Side-chain swaps in a nanobody against a DUF2480 family protein

The target was this DUF2480 family sequence from Calditrichota: MRAILLCLRESVMSETRTMAPPIIVDITDFLEGGILREKAFREKLGQMDWEQFRDRKVIIKGCDKVPVPTWAYLMLAAHLAPYAKRLFWGEPCSAVPIYVRKD

The starting binder was this nanobody: DVQLVESGGGLVQPGGSLRLSCAASGFTISLYAMGWFRQAPGKEREFIGAIRVSRDITFYAVSVKGRFTISRDNSKNTLYLQMNSLRPEDTAVYYCAALRGSFGTGVEDAKYWGQGTLVTVSS

Computed backbone of the complex, before any changes:
Amino acid sequence: MRAILLCLRESVMSETRTMAPPIIVDITDFLEGGILREKAFREKLGQMDWEQFRDRKVIIKGCDKVPVPTWAYLMLAAHLAPYAKRLFWGEPCSAVPIYVRKD
Amino acid sequence: DVQLVESGGGLVQPGGSLRLSCAASGFTISLYAMGWFRQAPGKEREFIGAIRVSRDITFYAVSVKGRFTISRDNSKNTLYLQMNSLRPEDTAVYYCAALRGSFGTGVEDAKYWGQGTLVTVSS
Repeated sequence: MRAILLCLRESVMSETRTMAPPIIVDITDFLEGGILREKAFREKLGQMDWEQFRDRKVIIKGCDKVPVPTWAYLMLAAHLAPYAKRLFWGEPCSAVPIYVRKD
Repeated sequence: DVQLVESGGGLVQPGGSLRLSCAASGFTISLYAMGWFRQAPGKEREFIGAIRVSRDITFYAVSVKGRFTISRDNSKNTLYLQMNSLRPEDTAVYYCAALRGSFGTGVEDAKYWGQGTLVTVSS
């Protein structure tokens, strides 16, 4: 995989200059058979080690080639919010901030 | 307690092949992107490749693409690295790692590390 290009226009990438790079959580990692299956999705969310995201910037990345119900992204964000320092939606170069954990 | 144990390293001639294994305990590898790194003498640890969480989608550093193949067996909680067409510059200590998120490629993206296994490619 080609290294992700530095995103000169996005302040999210600029803010990570002195911190660890943002972690990307791609919704396609939760598909089974190319689709999002609710039961399997809920089970995987319950088994994940969310501590891996603690105090990090996290980008939830979607997929426009596979129908993913909106509630799936909401569930993923809800599990990430207690751990991630900052939570974003989209692509690394154009991510939209959605949540900042208050400490 | 989390542990990653690499095995299968050794001495091999240029052009040869070697298969490394990484046995995990204390966590489930199917819930992580899993990767391989290497560190040559006097150099920084570098990313080789990774396999994503739910599908067997792999991606590789340019220096090994086409020669190395990552796979895993979730029922054995074990990650593999098949190395073909080995070259002297592949000589290094090889490490497996559990990676944060979907696309971790840096040392800072690893949550768990193995102790490493030495691969020497020499005639």

The site centered on a target strand running from Ile23 to Asp26, with Thr28 and Asp29 just beyond it and Lys44, Gln47, Asp49, Gln52 and Arg56 nearby. The binder's CDR1 loop lay against Lys44, Gln47 and Asp49, CDR2 faced Asp26, Thr28 and Asp29, and CDR3 followed the strand and reached Gln52 and Arg56. Numbering is sequential along each chain and follows no antibody scheme. All structures and outcomes here are computed predictions, untested by experiment.

The first step put isoleucine in place of Val53 and serine in place of Ile57, both in CDR2, and incorporating them was predicted to boost affinity. Isoleucine rested against the target's Asp29 just as valine had, while position 57 made no lasting contact in either form. The contacts did not explain the gain, and neither swap could be credited alone. Both were carried forward.

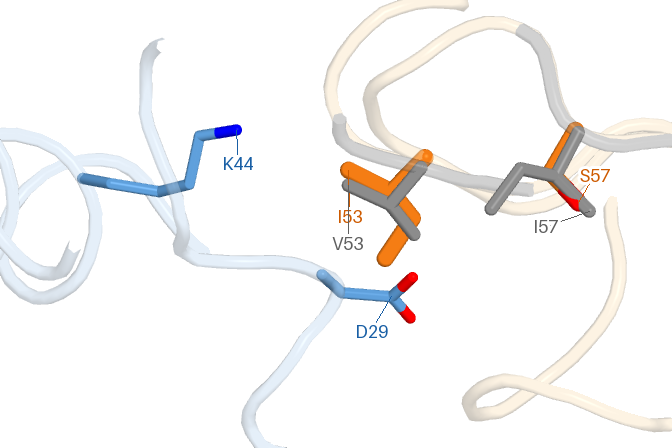
Isoleucine in place of Val53 and serine in place of Ile57, with old side chains gray, new ones orange, and target Asp29 and Lys44 blue. In every panel, a dashed line is a polar contact in that particular model; a bond that most other predictions lack is treated as absent in the text.

The variant with tyrosine in place of Phe103, in CDR3, looked like a better binder in the model than the best design so far. Both rings lay against the target's Ile24 and Asp26, but tyrosine also touched its Met1 and hydrogen-bonded to Asp26. The hydroxyl probably helped by giving that acid a partner while preserving the ring's packing. The swap was kept.

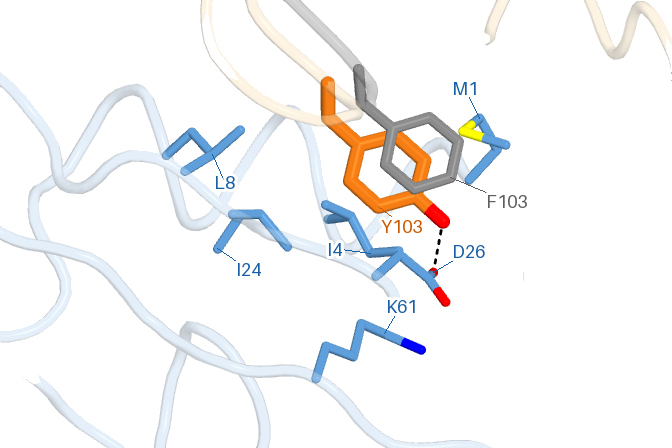
Tyrosine in place of Phe103, with target Met1, Ile24 and Asp26.

Leucine in place of both Gly101 and Ser102 seemed to hurt predicted binding badly. In this stretch of CDR3, the glycine backbone had hydrogen-bonded to the target's Gln52, and serine to its Ile24, Asp26 and Asp29. With the leucines, the binder could not be placed reliably, suggesting that this polar spot could not take so much greasy bulk. Both were dropped.

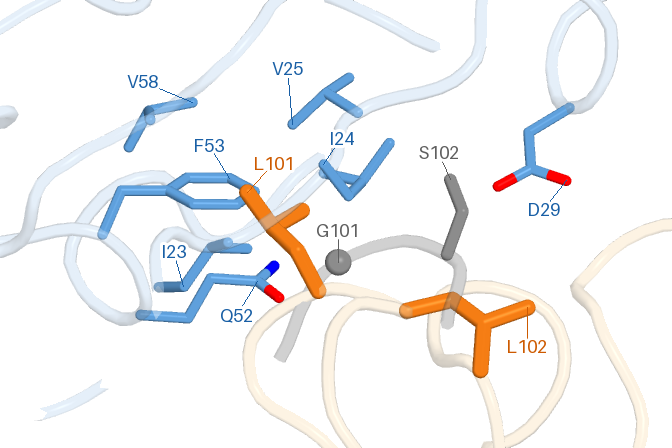
Leucine in place of Gly101 and Ser102, overlaid on the earlier pose, with target Ile24, Asp29 and Gln52.

When tryptophan was put in place of Ile53 in CDR2, binding was expected to weaken. The large ring retained the contact with the target's Asp29 and reached its Phe30 and Met48, while CDR1 gained contacts with target Lys44. These additions did not explain the decline, but they showed that touching more of the target need not help. Isoleucine stayed.

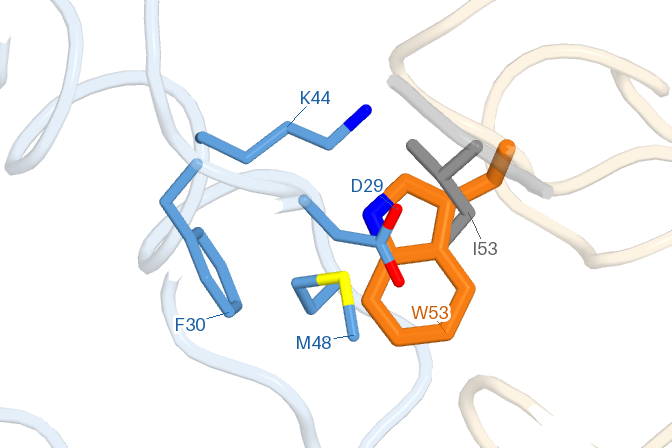
Tryptophan in place of Ile53, with target Asp29, Phe30, Lys44 and Met48.

Alanine in place of Gly101 and valine in place of Tyr112, both in CDR3, left the nanobody a far weaker predicted binder. Glycine had bonded to the target's Gln52, whereas tyrosine had only grazed its Asp49. No dependable complex emerged, and the pair was discarded. Even a methyl group may have been too much at position 101, although the second swap could have contributed.

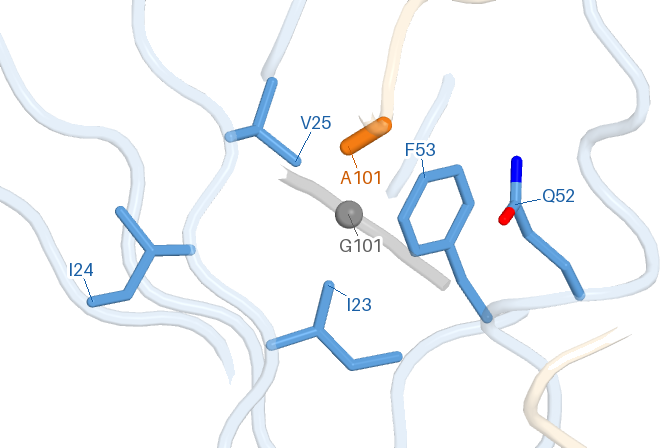
Alanine in place of Gly101, with target Ile23, Ile24 and Gln52.

Incorporating tyrosine in place of Arg100 and threonine in place of Tyr103 was predicted to reduce affinity sharply. The CDR3 arginine had leaned on the target's Ile23 and Gln52 and hydrogen-bonded to the latter's backbone. Threonine, for its part, lacked the ring that had covered target Ile24 and Asp26. Either loss might explain why the binder's position became uncertain, and neither swap was retained.

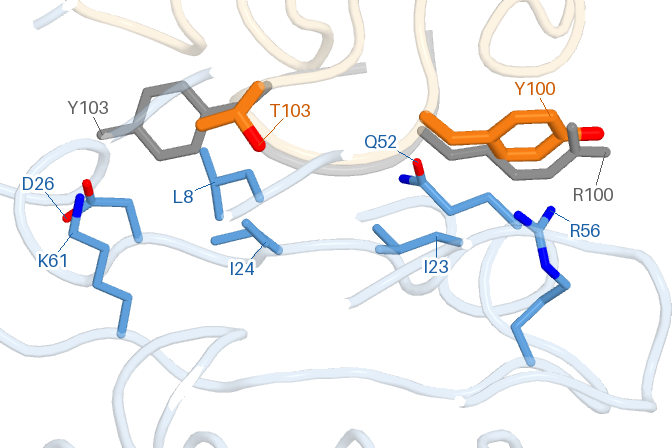
Tyrosine in place of Arg100 and threonine in place of Tyr103, with target Ile23, Ile24, Asp26 and Gln52.

The variant with asparagine in place of Ser102 looked like a much worse binder in the model than the best design so far. It found no convincing fit and was set aside. Asparagine can form hydrogen bonds too, so the serine's links to the target's Ile24, Asp26 and Asp29 apparently depended on small size and geometry as well as polarity.

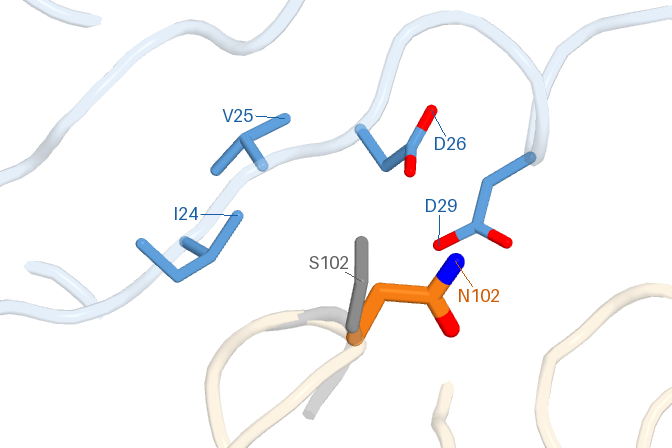
Asparagine in place of Ser102, overlaid on the earlier pose, with target Ile24, Asp26 and Asp29.

Asparagine in place of Arg52, together with arginine in place of Ser102, seemed to damage computed binding severely. The CDR2 arginine had formed salt bridges with the target's Asp26 and Asp29 and a hydrogen bond with its Thr28. Offering those acids a positive charge from CDR3 instead yielded no trustworthy arrangement, so both original residues remained.

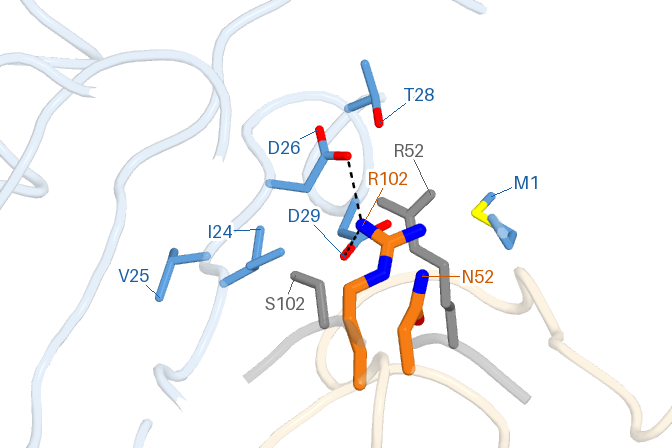
Asparagine in place of Arg52 and arginine in place of Ser102, with target Asp26, Thr28 and Asp29.

When phenylalanine was put in place of the binder's Ile29, in CDR1, binding was expected to strengthen. Neither residue touched the target steadily. Elsewhere, the binder's Leu31 gained contact with target Lys44, and its Lys111 lost a salt bridge to target Asp49. The ring may have helped by settling the loop from within, though the contacts offered no clear explanation. This swap joined Ile53, Ser57 and Tyr103 in the best design so far.

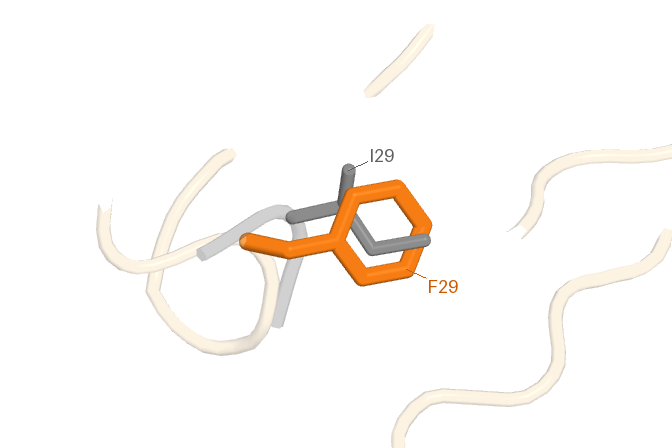
Phenylalanine in place of Ile29, with no target residue near enough to draw.

Tyrosine in place of Ser102 left the nanobody a much weaker predicted binder and was rejected. Serine had nestled against the target's backbone at Ile24 and Asp26, but the variant could not be positioned with confidence. Tyrosine carries its hydroxyl at the end of a ring, presumably too far out to make the same bonds.

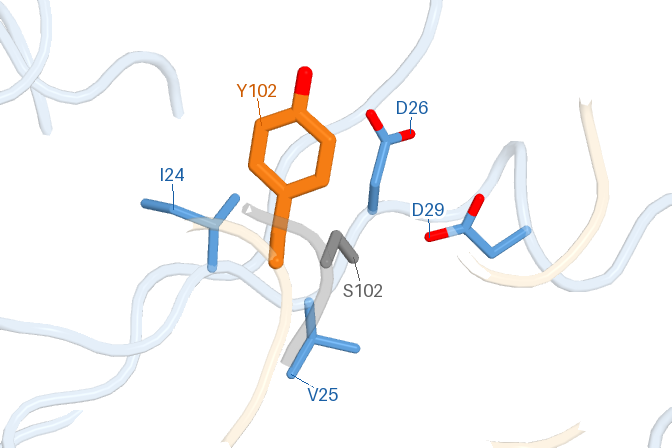
Tyrosine in place of Ser102, with target Ile24, Val25, Asp26 and Asp29.

Incorporating glutamine in place of Leu31 and serine in place of Arg100 was predicted to cut affinity heavily. In CDR1, leucine's packing against the target's Lys44 and Gln47 gave way to glancing contacts. In CDR3, serine still touched target Ile23 but lost both the packing and the hydrogen bond at target Gln52. The two effects could not be separated, and both swaps were dropped.

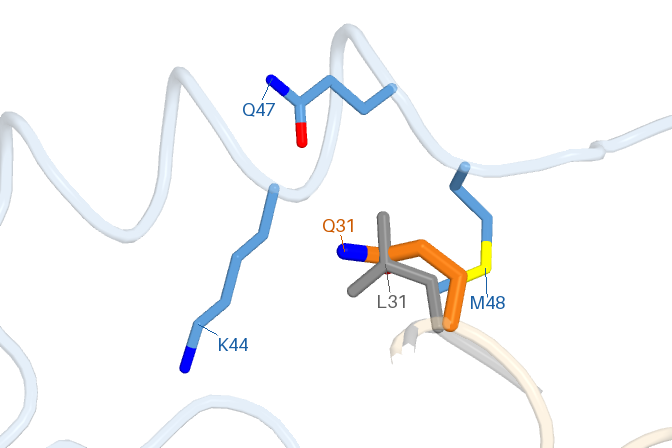
Glutamine in place of Leu31, with target Lys44, Gln47 and Met48.

The variant with aspartate in place of Glu108, in CDR3, looked neither better nor worse in the model than the best design so far. The shorter acid lost touch with the target's Ala20 and Pro21, while its backbone still bonded to target Arg56. That packing therefore seemed to matter little. With nothing gained, glutamate stayed.

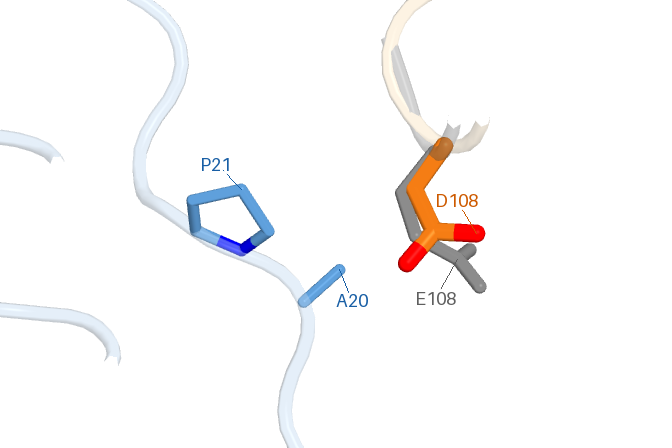
Aspartate in place of Glu108, with target Ala20 and Pro21.

Aspartate in place of Arg100 seemed very harmful to predicted binding. The arginine had sat close to the target's Arg56, a like charge, yet reversing its charge gave no credible complex. Its long reach to target Ile23 and Gln52 probably outweighed any repulsion, and it was retained.

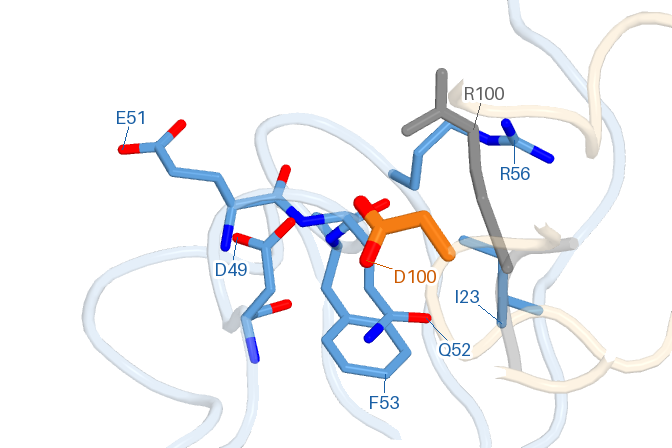
Aspartate in place of Arg100, overlaid on the earlier pose, with target Ile23, Gln52 and Arg56.

When CDR1 received tyrosine in place of Leu31 and phenylalanine in place of Tyr32, binding was expected to weaken greatly. The new tyrosine still lay against the target's Lys44 and Gln47. Phenylalanine lost the hydrogen bond to target Asp49 and the contact with target Gln52, although the binder's Lys111 regained its salt bridge. The missing hydroxyl was a plausible cause, but it was never tested alone. Neither swap was kept.

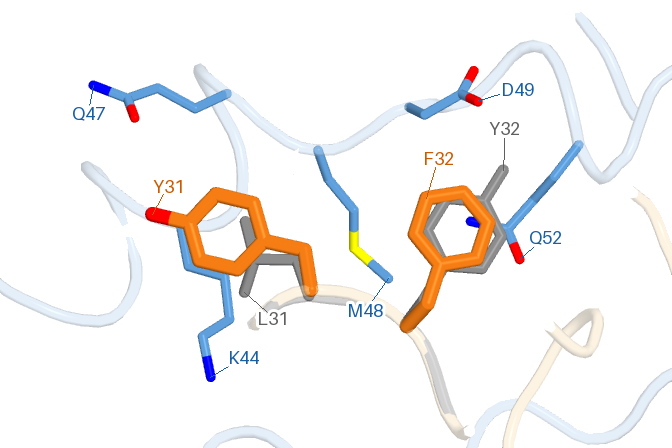
Tyrosine in place of Leu31 and phenylalanine in place of Tyr32, with target Lys44, Gln47, Asp49 and Gln52.

Isoleucine in place of Tyr103 and glutamine in place of Lys111, both in CDR3, left the nanobody a weaker predicted binder. Isoleucine touched the target's Met1, Ile4 and Ile24 but gave up its Asp26. Glutamine traded contact with target Glu51 for a hydrogen bond to target Asp49. Losing the bond to Asp26 would fit the earlier advantage of tyrosine over phenylalanine, though either swap could have been responsible. Both were discarded.

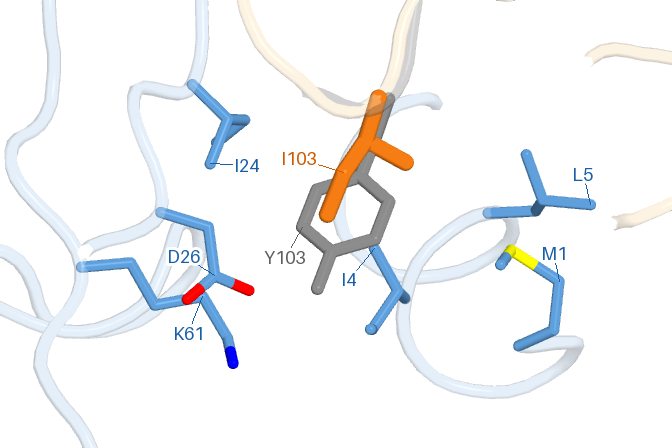
Isoleucine in place of Tyr103, with target Met1, Ile4, Ile24 and Asp26.

Incorporating asparagine in place of Arg52, this time alone, was predicted to reduce affinity steeply. The short, neutral side chain hydrogen-bonded to the target's Asp29 but lost the salt bridges and the bond to its Thr28. The binder's Tyr32 also lost packing, while its Lys111 again paired with target Asp49. A hydrogen bond appeared a poor substitute for charge at this acidic patch, and arginine stayed.

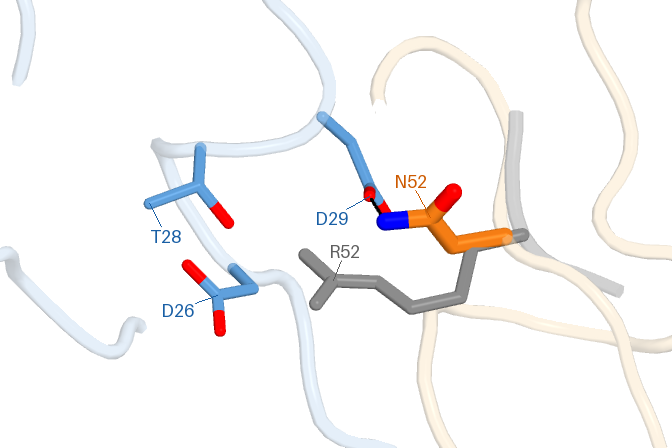
Asparagine in place of Arg52, with target Asp26, Thr28 and Asp29.

The variant with isoleucine in place of Arg52 looked like a far worse binder in the model than the best design so far. It had no reliable placement and was dropped. A hydrocarbon side chain could offer the target's Asp26 and Asp29 neither charge nor hydrogen bonds, which likely accounted for the loss.

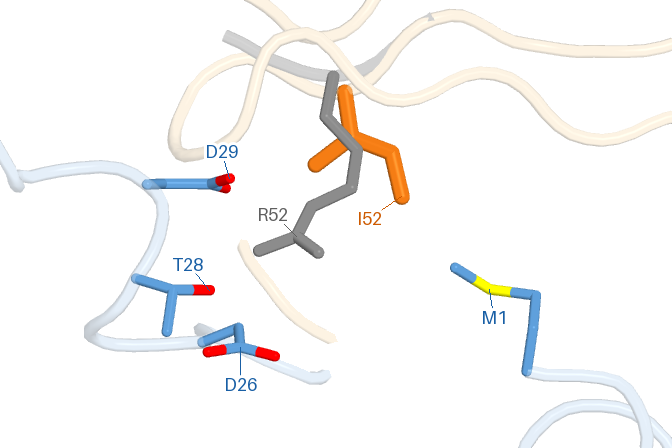
Isoleucine in place of Arg52, overlaid on the earlier pose, with target Asp26, Thr28 and Asp29.

Glutamate in place of Gly101 seemed to hurt computed binding greatly. Glycine had bonded to the target's Gln52, whereas the variant's position was unresolved. Made alone, this swap showed that position 101 was itself sensitive, probably because there was little room beside the target strand. Glycine was retained.

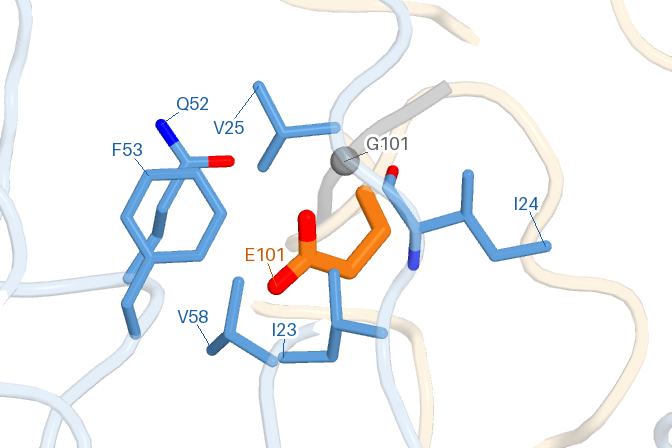
Glutamate in place of Gly101, overlaid on the earlier pose, with target Ile23, Val25, Gln52 and Phe53.

When threonine was put in place of Ser54 and asparagine in place of Gly101, binding was expected to weaken markedly. In CDR2, threonine pressed on the target's Asp29, which serine had only brushed. Asparagine bonded to the target backbone at Pro22 and Ile24, but the link to target Gln52 vanished, and the binder's Tyr32 lost its hold on Asp49 and Gln52. Making room at position 101 may have displaced the binder, though threonine's share was unknown. Neither swap was adopted.

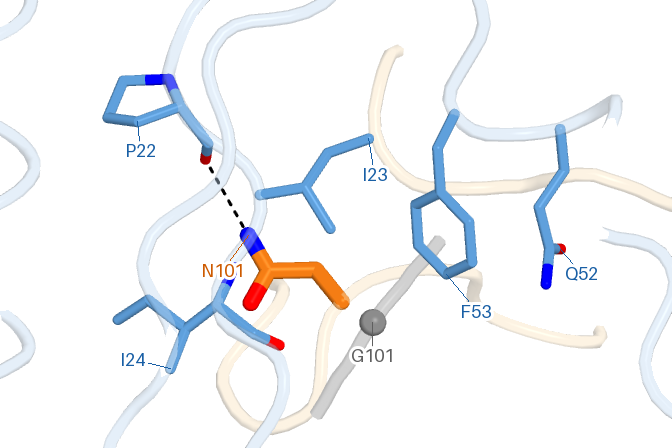
Asparagine in place of Gly101, with target Pro22, Ile23, Ile24 and Gln52.

The best design overall carried Phe29, Ile53, Ser57 and Tyr103. Its interface was modelled with confidence, and it was predicted to bind far better than the starting nanobody.

Its sequence was: DVQLVESGGGLVQPGGSLRLSCAASGFTFSLYAMGWFRQAPGKEREFIGAIRISRDSTFYAVSVKGRFTISRDNSKNTLYLQMNSLRPEDTAVYYCAALRGSYGTGVEDAKYWGQGTLVTVSS

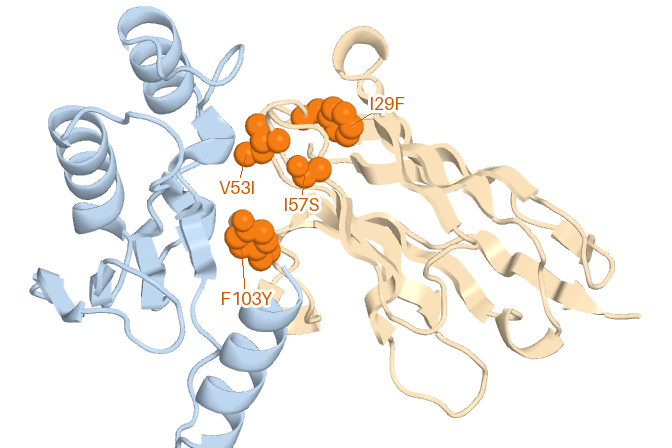
The whole final complex, with the target pale blue, the binder pale orange and side chains that differ from the start as orange spheres.

Against this target, the predictions favored a long, positive arginine at binder position 52, facing the target's Asp26 and Asp29. In CDR3 they favored Arg100 for its reach, Gly101 for its lack of a side chain, Ser102 as a small hydrogen-bonding partner for the strand, and Tyr103 as a ring able to bond to target Asp26. Evidence from paired swaps also supported the binder's Leu31 for packing and its Tyr32 for bonding to target Asp49. Phenylalanine at binder position 29 and the pairing of Ile53 with Ser57 helped for less obvious reasons, while position 108 accepted either acid.

The predictions argued against enlarging binder positions 101 or 102, giving up the arginine at 52 or 100, or placing tryptophan at 53. They favored designs that kept the close fit along the target strand and supplied its acids with charged or hydrogen-bonding partners.